# Side-chain edits in a minibinder against tRNA pseudouridine synthase B

The target is bacterial tRNA pseudouridine synthase B.

Target sequence: MIPSILLLDKPRGLTSFQLVDTVKRKFKLNKVGHTGTLDPIATGLLILLLEEATRFAEFFVRLPKTYITKIVLGAITDTYDAEGTILERRDVNVSCEDVAKLLPNFTGRILQKPPPYSAKKVGGVRAYELARKGLEVPLKPVEVEVYSAKLLECNLPQVVLEFEVSGGTYIRSLAHDIGLALRCGAYVSELRRTKIGDFSVSMALSYERLNSLEDLWGVIIPIWEAMSFLPAVSLRTKEARLFRNGAKIRAEAKHYGYVRVFWDEEFLGVGLLEGGFLKPYRLMPLK

Starting binder: MSKKERMLERLEEMYEYLIHQLKSIIKYKENGDKKRAKYAQEIFEDSLKHFIRMLKKFLKELKK

A model of the two together, with the target as the first chain:
């Protein structure tokens, strides 16, 4: 199988791991990875990496994400979503206009505390493990970037928002913080990831269609095409031999940053253009 | 495995991929899914251009 990605529309209730395992077993793949989990409550775009493509996961993890979320005002839960236990209820005395006027305060670079039920580590222990035991979860705020926040629908106490955010942003934390700023509390009742970079869930394979497929060839994207958000460079044979052996190559730097590296149209991996040199960063395995 | 054998293996993989992509485009058009058909066709065209370049490189290798 060509090293590739698969775009899936994850249904509610399945873990990202369960979906990875289903694809791996059904299509008899040796390696399958993903590019960022979706909680079981969440739906939408999950990018799977197939075979040697798993080596390039980090380049997708750092892409911007777009989410549509339904939040419920007037309550706070321990998980910051509808699967949690309600800790507090408050009257909802705000208007839809109040919600809309607040959203600019949640755009740009902001500090965000990860939710208690998250994979973040505190003193070598994952936050969700502490939270499950009822222990205090002392999480530190992390800088994230919110590129846009839009009010799509407002039927109080329910509000539908669209967020475009940097990698590692927790929509559950955004909802919680918005609820606190409105002085009524909020939690996530629905969450759907609609985009990762330029990949749209509208192009994704549904779970139902996944079950009826005989093979993946017609629905995969080769990894070198999937990473077309990175520029390409081509090496001559002597340069390619050196590059594959870990050596940096003198390069006229038209670009700074990560690039896809080719030799005779064969994808070699990702290199880093820096200081007049092309350095190997992540290589395809030699066969 | 020789360079020629490796290049031919890559060509065979891309050929199979291209044929399956054409089948997907046909299926999307039959189902009236214009958005997916257009997206799949764009991917196919880029992959086809890449395949043609691979083939040209292989033909040059055969001259050596």
């Amino acid at each position: 199988m060509i090293p590739s990605i698969l775009l899936l529309d994850k249904p509610r209730g399945l873990t990202s791991f369960q979906l990875v395992d289903t694809v791996k077993r059904k299509f008899k793949l040796n390696k399958v990875g993903h590019t960022g989990t979706l909680d079981p409550i969440a739906t939408g775009l999950l990018i799977l990496l197939l075979e040697e493509a798993t080596r390039f996961a980090e380049f997708f993890v750092r892409l911007p994400k777009t989410y549509i979320t339904k939040i419920v005002l007037g309550a706070i839960t321990d998980t910051y979503d509808a699967e949690g236990t309600i800790l507090e209820r408050r009257d909802v005395n705000v208007s839809c206009e109040d919600v809309a006027k607040l959203l600019p305060n949640f755009t740009g670079r902001i500090l965000q505390k990860p939710p208690p039920y998250s994979a973040k580590k505190v003193g070598g222990v994952r936050a969700y493990e502490l939270a499950r035991k009822g222990l205090e979860v002392p999480l530190k705020p992390v800088e994230v970037e919110v590129y846009s926040a839009k009010l799509l629908e407002c039927n109080l106490p329910q509000v539908v928002l669209e967020f475009e955010v940097s990698g590692g942003t927790y929509i559950r934390s955004l909802a919680h913080d918005i609820g606190l700023a409105l002085r009524c509390g909020a939690y996530v009742s629905e969450l759907r990831r609609t985009k990762i970079g330029d990949f749209s869930v509208s192009m994704a394979l549904s779970y139902e269609r996944l079950n009826s497929l005989e093979d993946l060839w017609g629905v995969i994207i080769p990894i070198w095409e999937a990473m077309s958000f990175l520029p390409a460079v081509s090496l001559r044979t002597k340069e390619a031999r050196l590059f594959r052996n870990g050596a940096k190559i003198r390069a006229e730097a038209k670009h700074y940053g990560y690039v896809r590296v080719f030799w005779d149209e064969e994808f070699l991996g990702v290199g880093l253009l820096e200081g007049g040199f092309l350095k190997p960063y992540r290589l395809m395995p030699l066969k | 495995m020789s360079k020629k054998e490796r290049m031919l293996e890559r060509l065979e993989e891309m050929y199979e991929y291209l044929i399956h992509q054409l089948k997907s485009i046909i299926k999307y058009k039959e189902n009236g899914d214009k958005k997916r058909a257009k997206y799949a066709q764009e991917i196919f065209e880029d992959s086809l251009k890449h395949f043609i370049r691979m083939l040209k490189k292989f033909l040059k290798e055969l001259k050596k």

All structures and binding outcomes described here are computed predictions rather than measurements.

## 1. K35F

Computed against the starting design, K35F is positive for binding and becomes the template, the design on which further edits are made. In the binder's second helix, K35 only grazes target M203, whereas F35 rests against both S202 and M203. The broad ring probably covers this patch better than a flexible, charged chain. Binder R10 and K27 also lose their proximity to like-charged target K287 and R209, respectively.

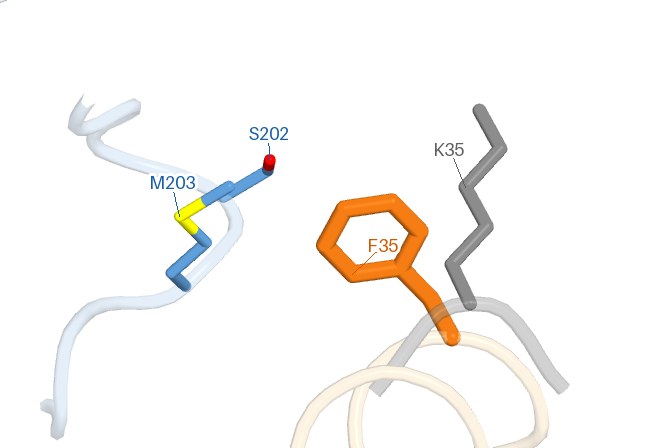
K35F beside target S202 and M203, with the old side chain in gray, the new one in orange and target residues in blue. Throughout, dashed lines are the polar contacts of just the one model drawn; the text counts only contacts that most of the models share.

## 2. Y17K

Taken alone, the Y17K mutant may well bind far less tightly than the template, and it is discarded. Y17, in the first helix, lies against target I2, W217, I220 and P222 and hydrogen-bonds to the I220 backbone. With lysine, the binder cannot be placed reliably. A charged chain presumably suits these nonpolar surroundings poorly.

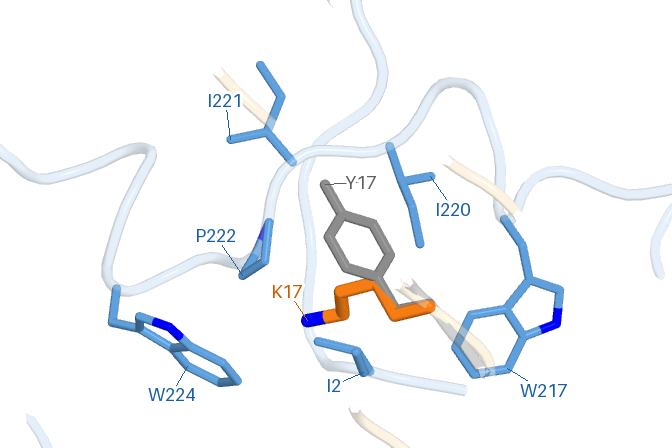
Y17K laid onto the earlier design's pose, with target I2, W217, I220, I221, P222 and W224.

## 3. R36L

Following R36L, the binder is predicted to bind more strongly, and the edit is carried forward. R36, in the second helix, hydrogen-bonds to the backbone of target A204, while L36 instead leans on target R209. Leucine plausibly fits the hydrocarbon stem of that arginine without bringing a competing positive charge.

The first helix also changes partners, so the gain may not be purely local. Binder K3 and R6 reach target T237 and W263, respectively, while binder E13 loses target I2 and binder E16 and Q21 lose target W217.

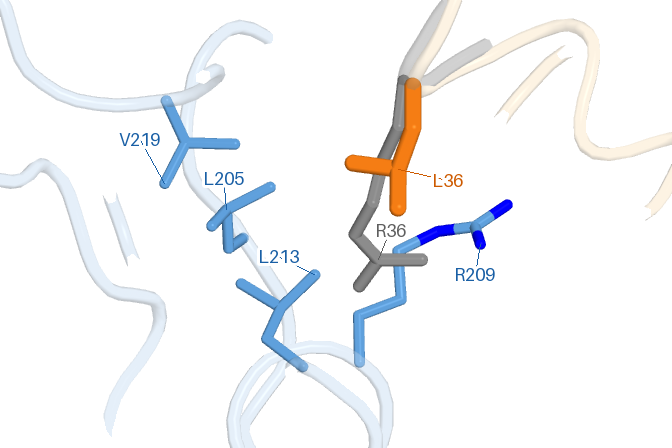
R36L with the old binder laid onto the new pose, near target L205, R209, L213 and V219.

## 4. R6K

The computed effect of R6K is strongly negative for binding, and the template stands. R6, in the first helix, rests on target W263 and forms a salt bridge with E266, despite lying near the target's positive R244. The lysine mutant has no dependable placement. Since the charge is unchanged, arginine's reach or flat guanidinium group may matter, although the contacts do not explain so large a drop.

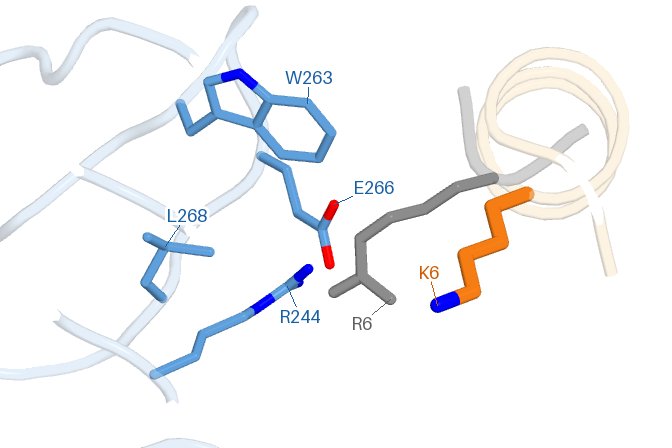
R6K with target R244, W263, E266 and L268.

## 5. I43R

On its own, I43R is expected to give much tighter binding, and this mutant becomes the template. I43, in the second helix, makes nonpolar contact with target V219 and I221, whereas R43 forms a salt bridge with target E225. Reaching that carboxylate appears to be worth more than the contact surrendered.

Elsewhere, binder Y28 and M54 meet target G218 and E265, respectively. Hydrogen bonds from binder Y17 to the target's I220 backbone and from binder S47 to E225 disappear.

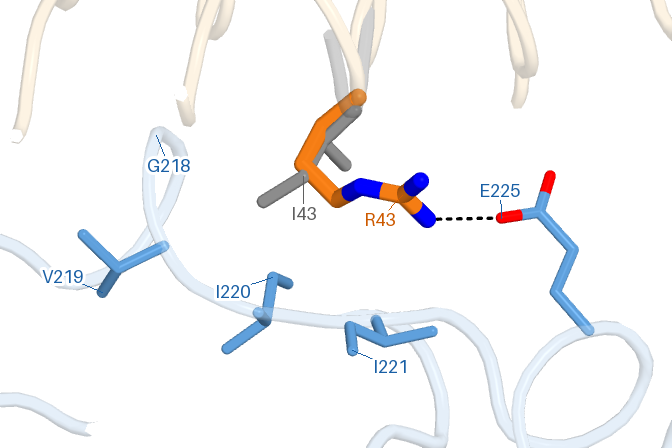
I43R with target G218, V219, I220, I221 and E225.

## 6. Y28F

After Y28F, predicted binding is about as strong as before, so tyrosine stays. In the first helix, Y28 touches target L213 and G218, while F28 touches L213 and V219. Either ring reaches the leucine, suggesting that the hydroxyl contributes little.

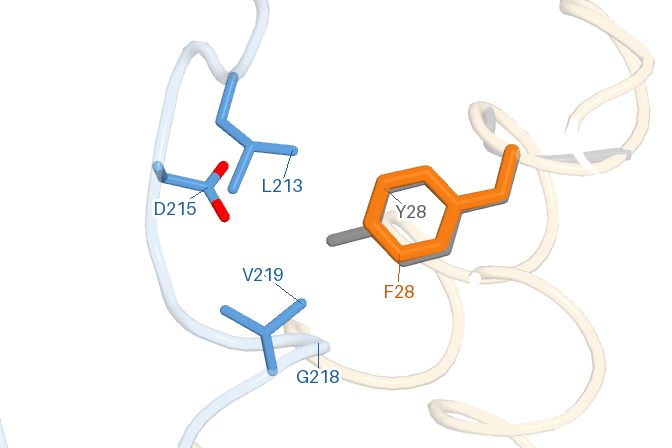
Y28F with target L213, D215, G218 and V219.

## 7. Y17F

Modelled against the template, Y17F is flat for binding and is not adopted. Phenylalanine keeps the contacts with target I2, W217, I220 and P222, and the template already lacks the tyrosine's backbone hydrogen bond. Together with Y17K, this suggests that the position depends on its nonpolar ring rather than its hydroxyl.

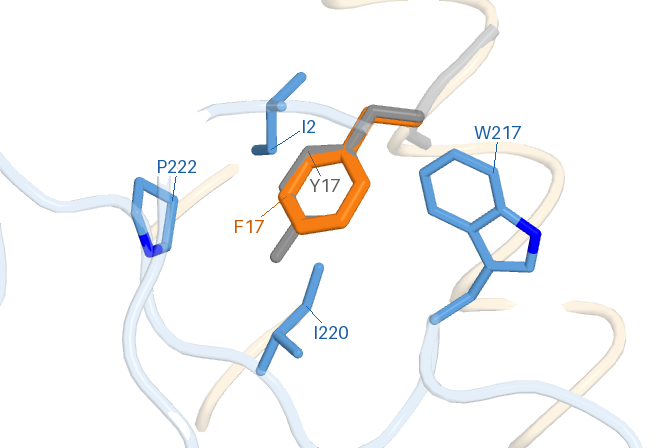
Y17F with target I2, W217, I220 and P222.

## 8. D46R

The D46R mutant may well bind about as tightly as the template, which is retained. In the second helix, the edit replaces a like-charge approach to target E225 with a salt bridge, and binder R43 gains contact with target I221. These seemingly favorable changes bring no clear benefit, perhaps because R43 already pairs with E225.

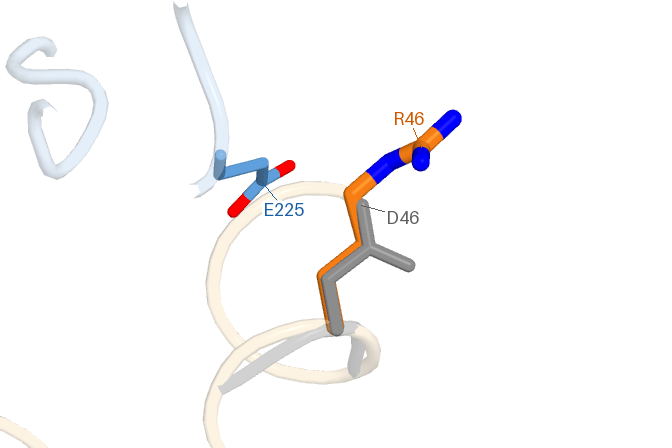
D46R with target E225.

## 9. F35I

With F35I, predicted binding is essentially unchanged, and phenylalanine stays. In the current template F35 lies against target R209, which the smaller isoleucine only brushes. Binder S24 meanwhile gains a hydrogen bond to target D215. The tie suggests that the earlier benefit at position 35 need not depend on an aromatic ring, and may partly reflect removal of the lysine.

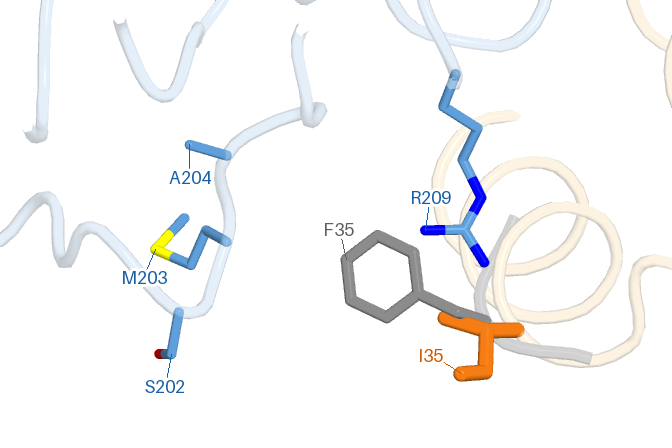
F35I with target S202, M203, A204 and R209.

## 10. R10N

R10N computes as neutral for binding and is set aside. R10, in the first helix, lies along target E266 and forms a salt bridge with it. The shorter, uncharged asparagine hydrogen-bonds to target E266 and K287. Because an amide both donates and accepts hydrogen bonds, it can serve these oppositely charged neighbors, which may offset the lost ion pair.

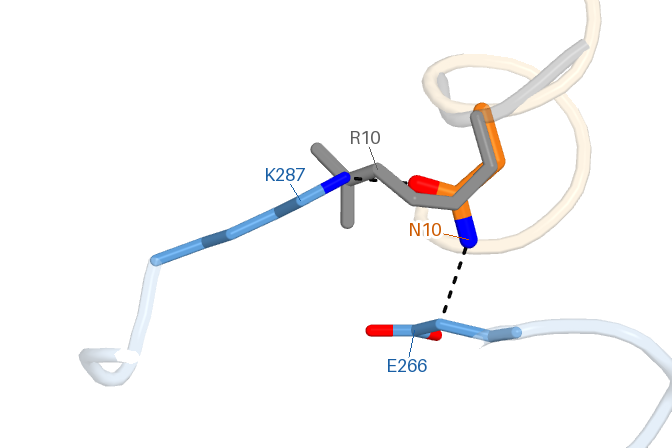
R10N with target E266 and K287.

## 11. D33M

Taken alone, D33M is expected to bind far more weakly than the template, so aspartate remains. D33 sits in the loop between the binder's helices and forms a salt bridge with target R209. The methionine mutant yields no trustworthy arrangement of the complex. Losing the charge pair is a likely cause, though aspartate may also help shape the turn.

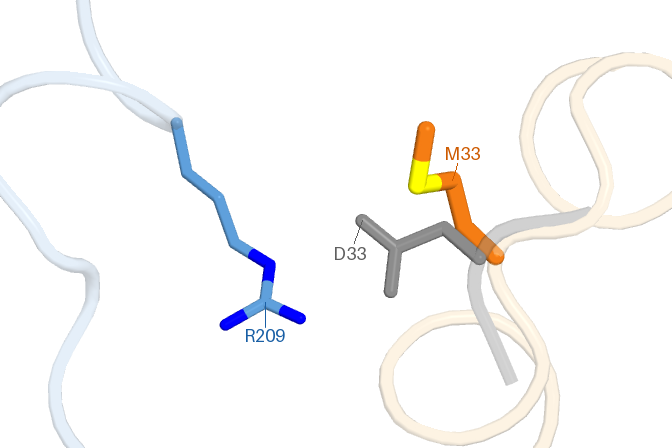
D33M laid onto the earlier design's pose, with target R209.

## 12. R6V

Following R6V, modelled binding is weaker, and the edit is dropped. Valine makes only glancing contact with target W263 and cannot pair with E266. Neither relief from target R244's like charge nor a new contact between binder R43 and target I221 appears to compensate. Both replacements tried here point to a preference for arginine, but the contacts do not reveal why valine costs less than lysine.

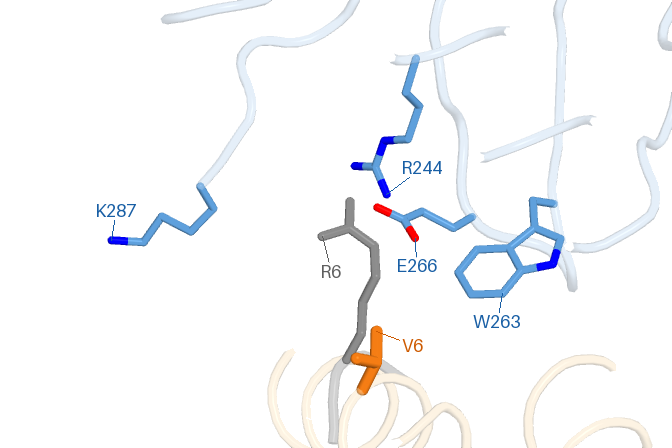
R6V with target R244, W263, E266 and K287.

## 13. K57R

The computed comparison of K57R with the template is level, and lysine is kept. Late in the second helix, K57 touches target D264, and arginine preserves that contact while adding a salt bridge. The bridge may add little because ion pairs near an interface's edge compete with water.

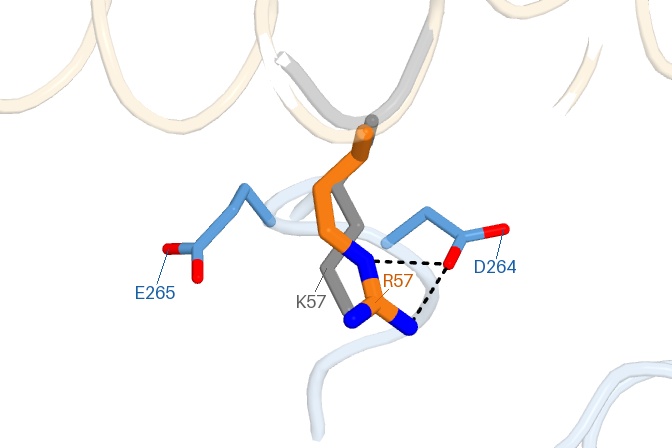
K57R with target D264 and E265.

## 14. R53F

The R53F mutant may well bind much less tightly than the template and is not retained. R53, in the second helix, lies against target E265 and forms a salt bridge with it. Phenylalanine keeps the contact but offers the carboxylate no countercharge.

Binder K3 and H50 also lose their respective hydrogen bonds to target T237 and W224, and binder M7 leaves target D264. New contacts, including a salt bridge from binder K57 to E265, do not make up the difference. R53 may therefore help position the surrounding interface.

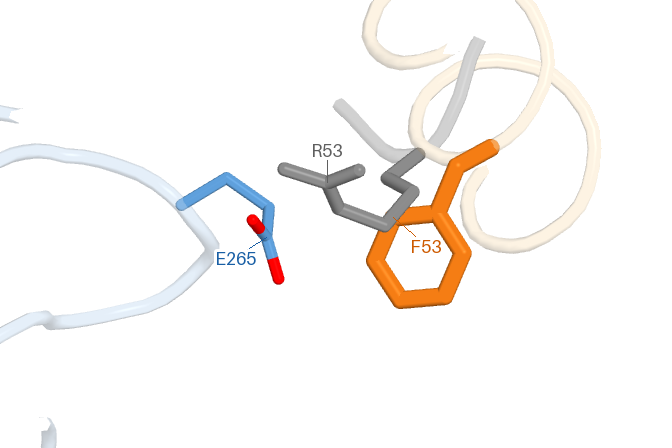
R53F with target E265.

## 15. R10K

After R10K, the binder is predicted to hold the target about as strongly as before, and the template is unchanged. Lysine still touches target E266, but loses the salt bridge and approaches the target's positive K287. As with R10N, the result suggests that this bridge is dispensable.

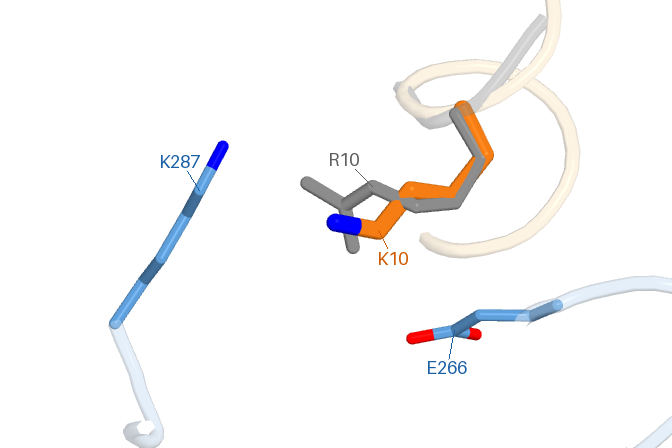
R10K with target E266 and K287.

## What the predictions favor

The best design is K35F/R36L/I43R, with a confidently modelled interface and far better predicted binding than the start.

Final binder: MSKKERMLERLEEMYEYLIHQLKSIIKYKENGDKFLAKYAQERFEDSLKHFIRMLKKFLKELKK

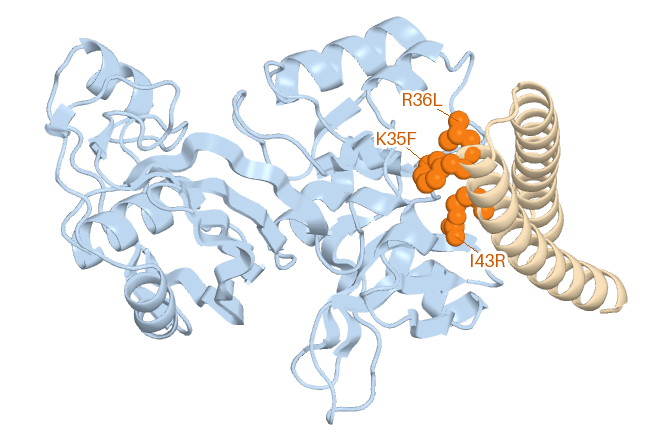
The final complex, with the target in pale blue, the binder in pale orange and side chains that differ from the start as orange spheres.

The predictions favor an aromatic ring at binder position 17, either tyrosine or phenylalanine, against target I2, W217, I220 and P222. Around target R209, they favor binder D33 as a countercharge, with phenylalanine or isoleucine at 35 and leucine at 36. The target's acidic E266, E225 and E265 are best met, among the residues tried, by arginines at binder positions 6, 43 and 53, respectively.

Binder positions 10, 28, 46 and 57 tolerate the alternatives tried, and extra salt bridges from 46 or 57 bring no clear predicted gain. The edits to avoid are lysine at 17, lysine or valine at 6, and nonpolar replacements for the charged residues at 33 and 53.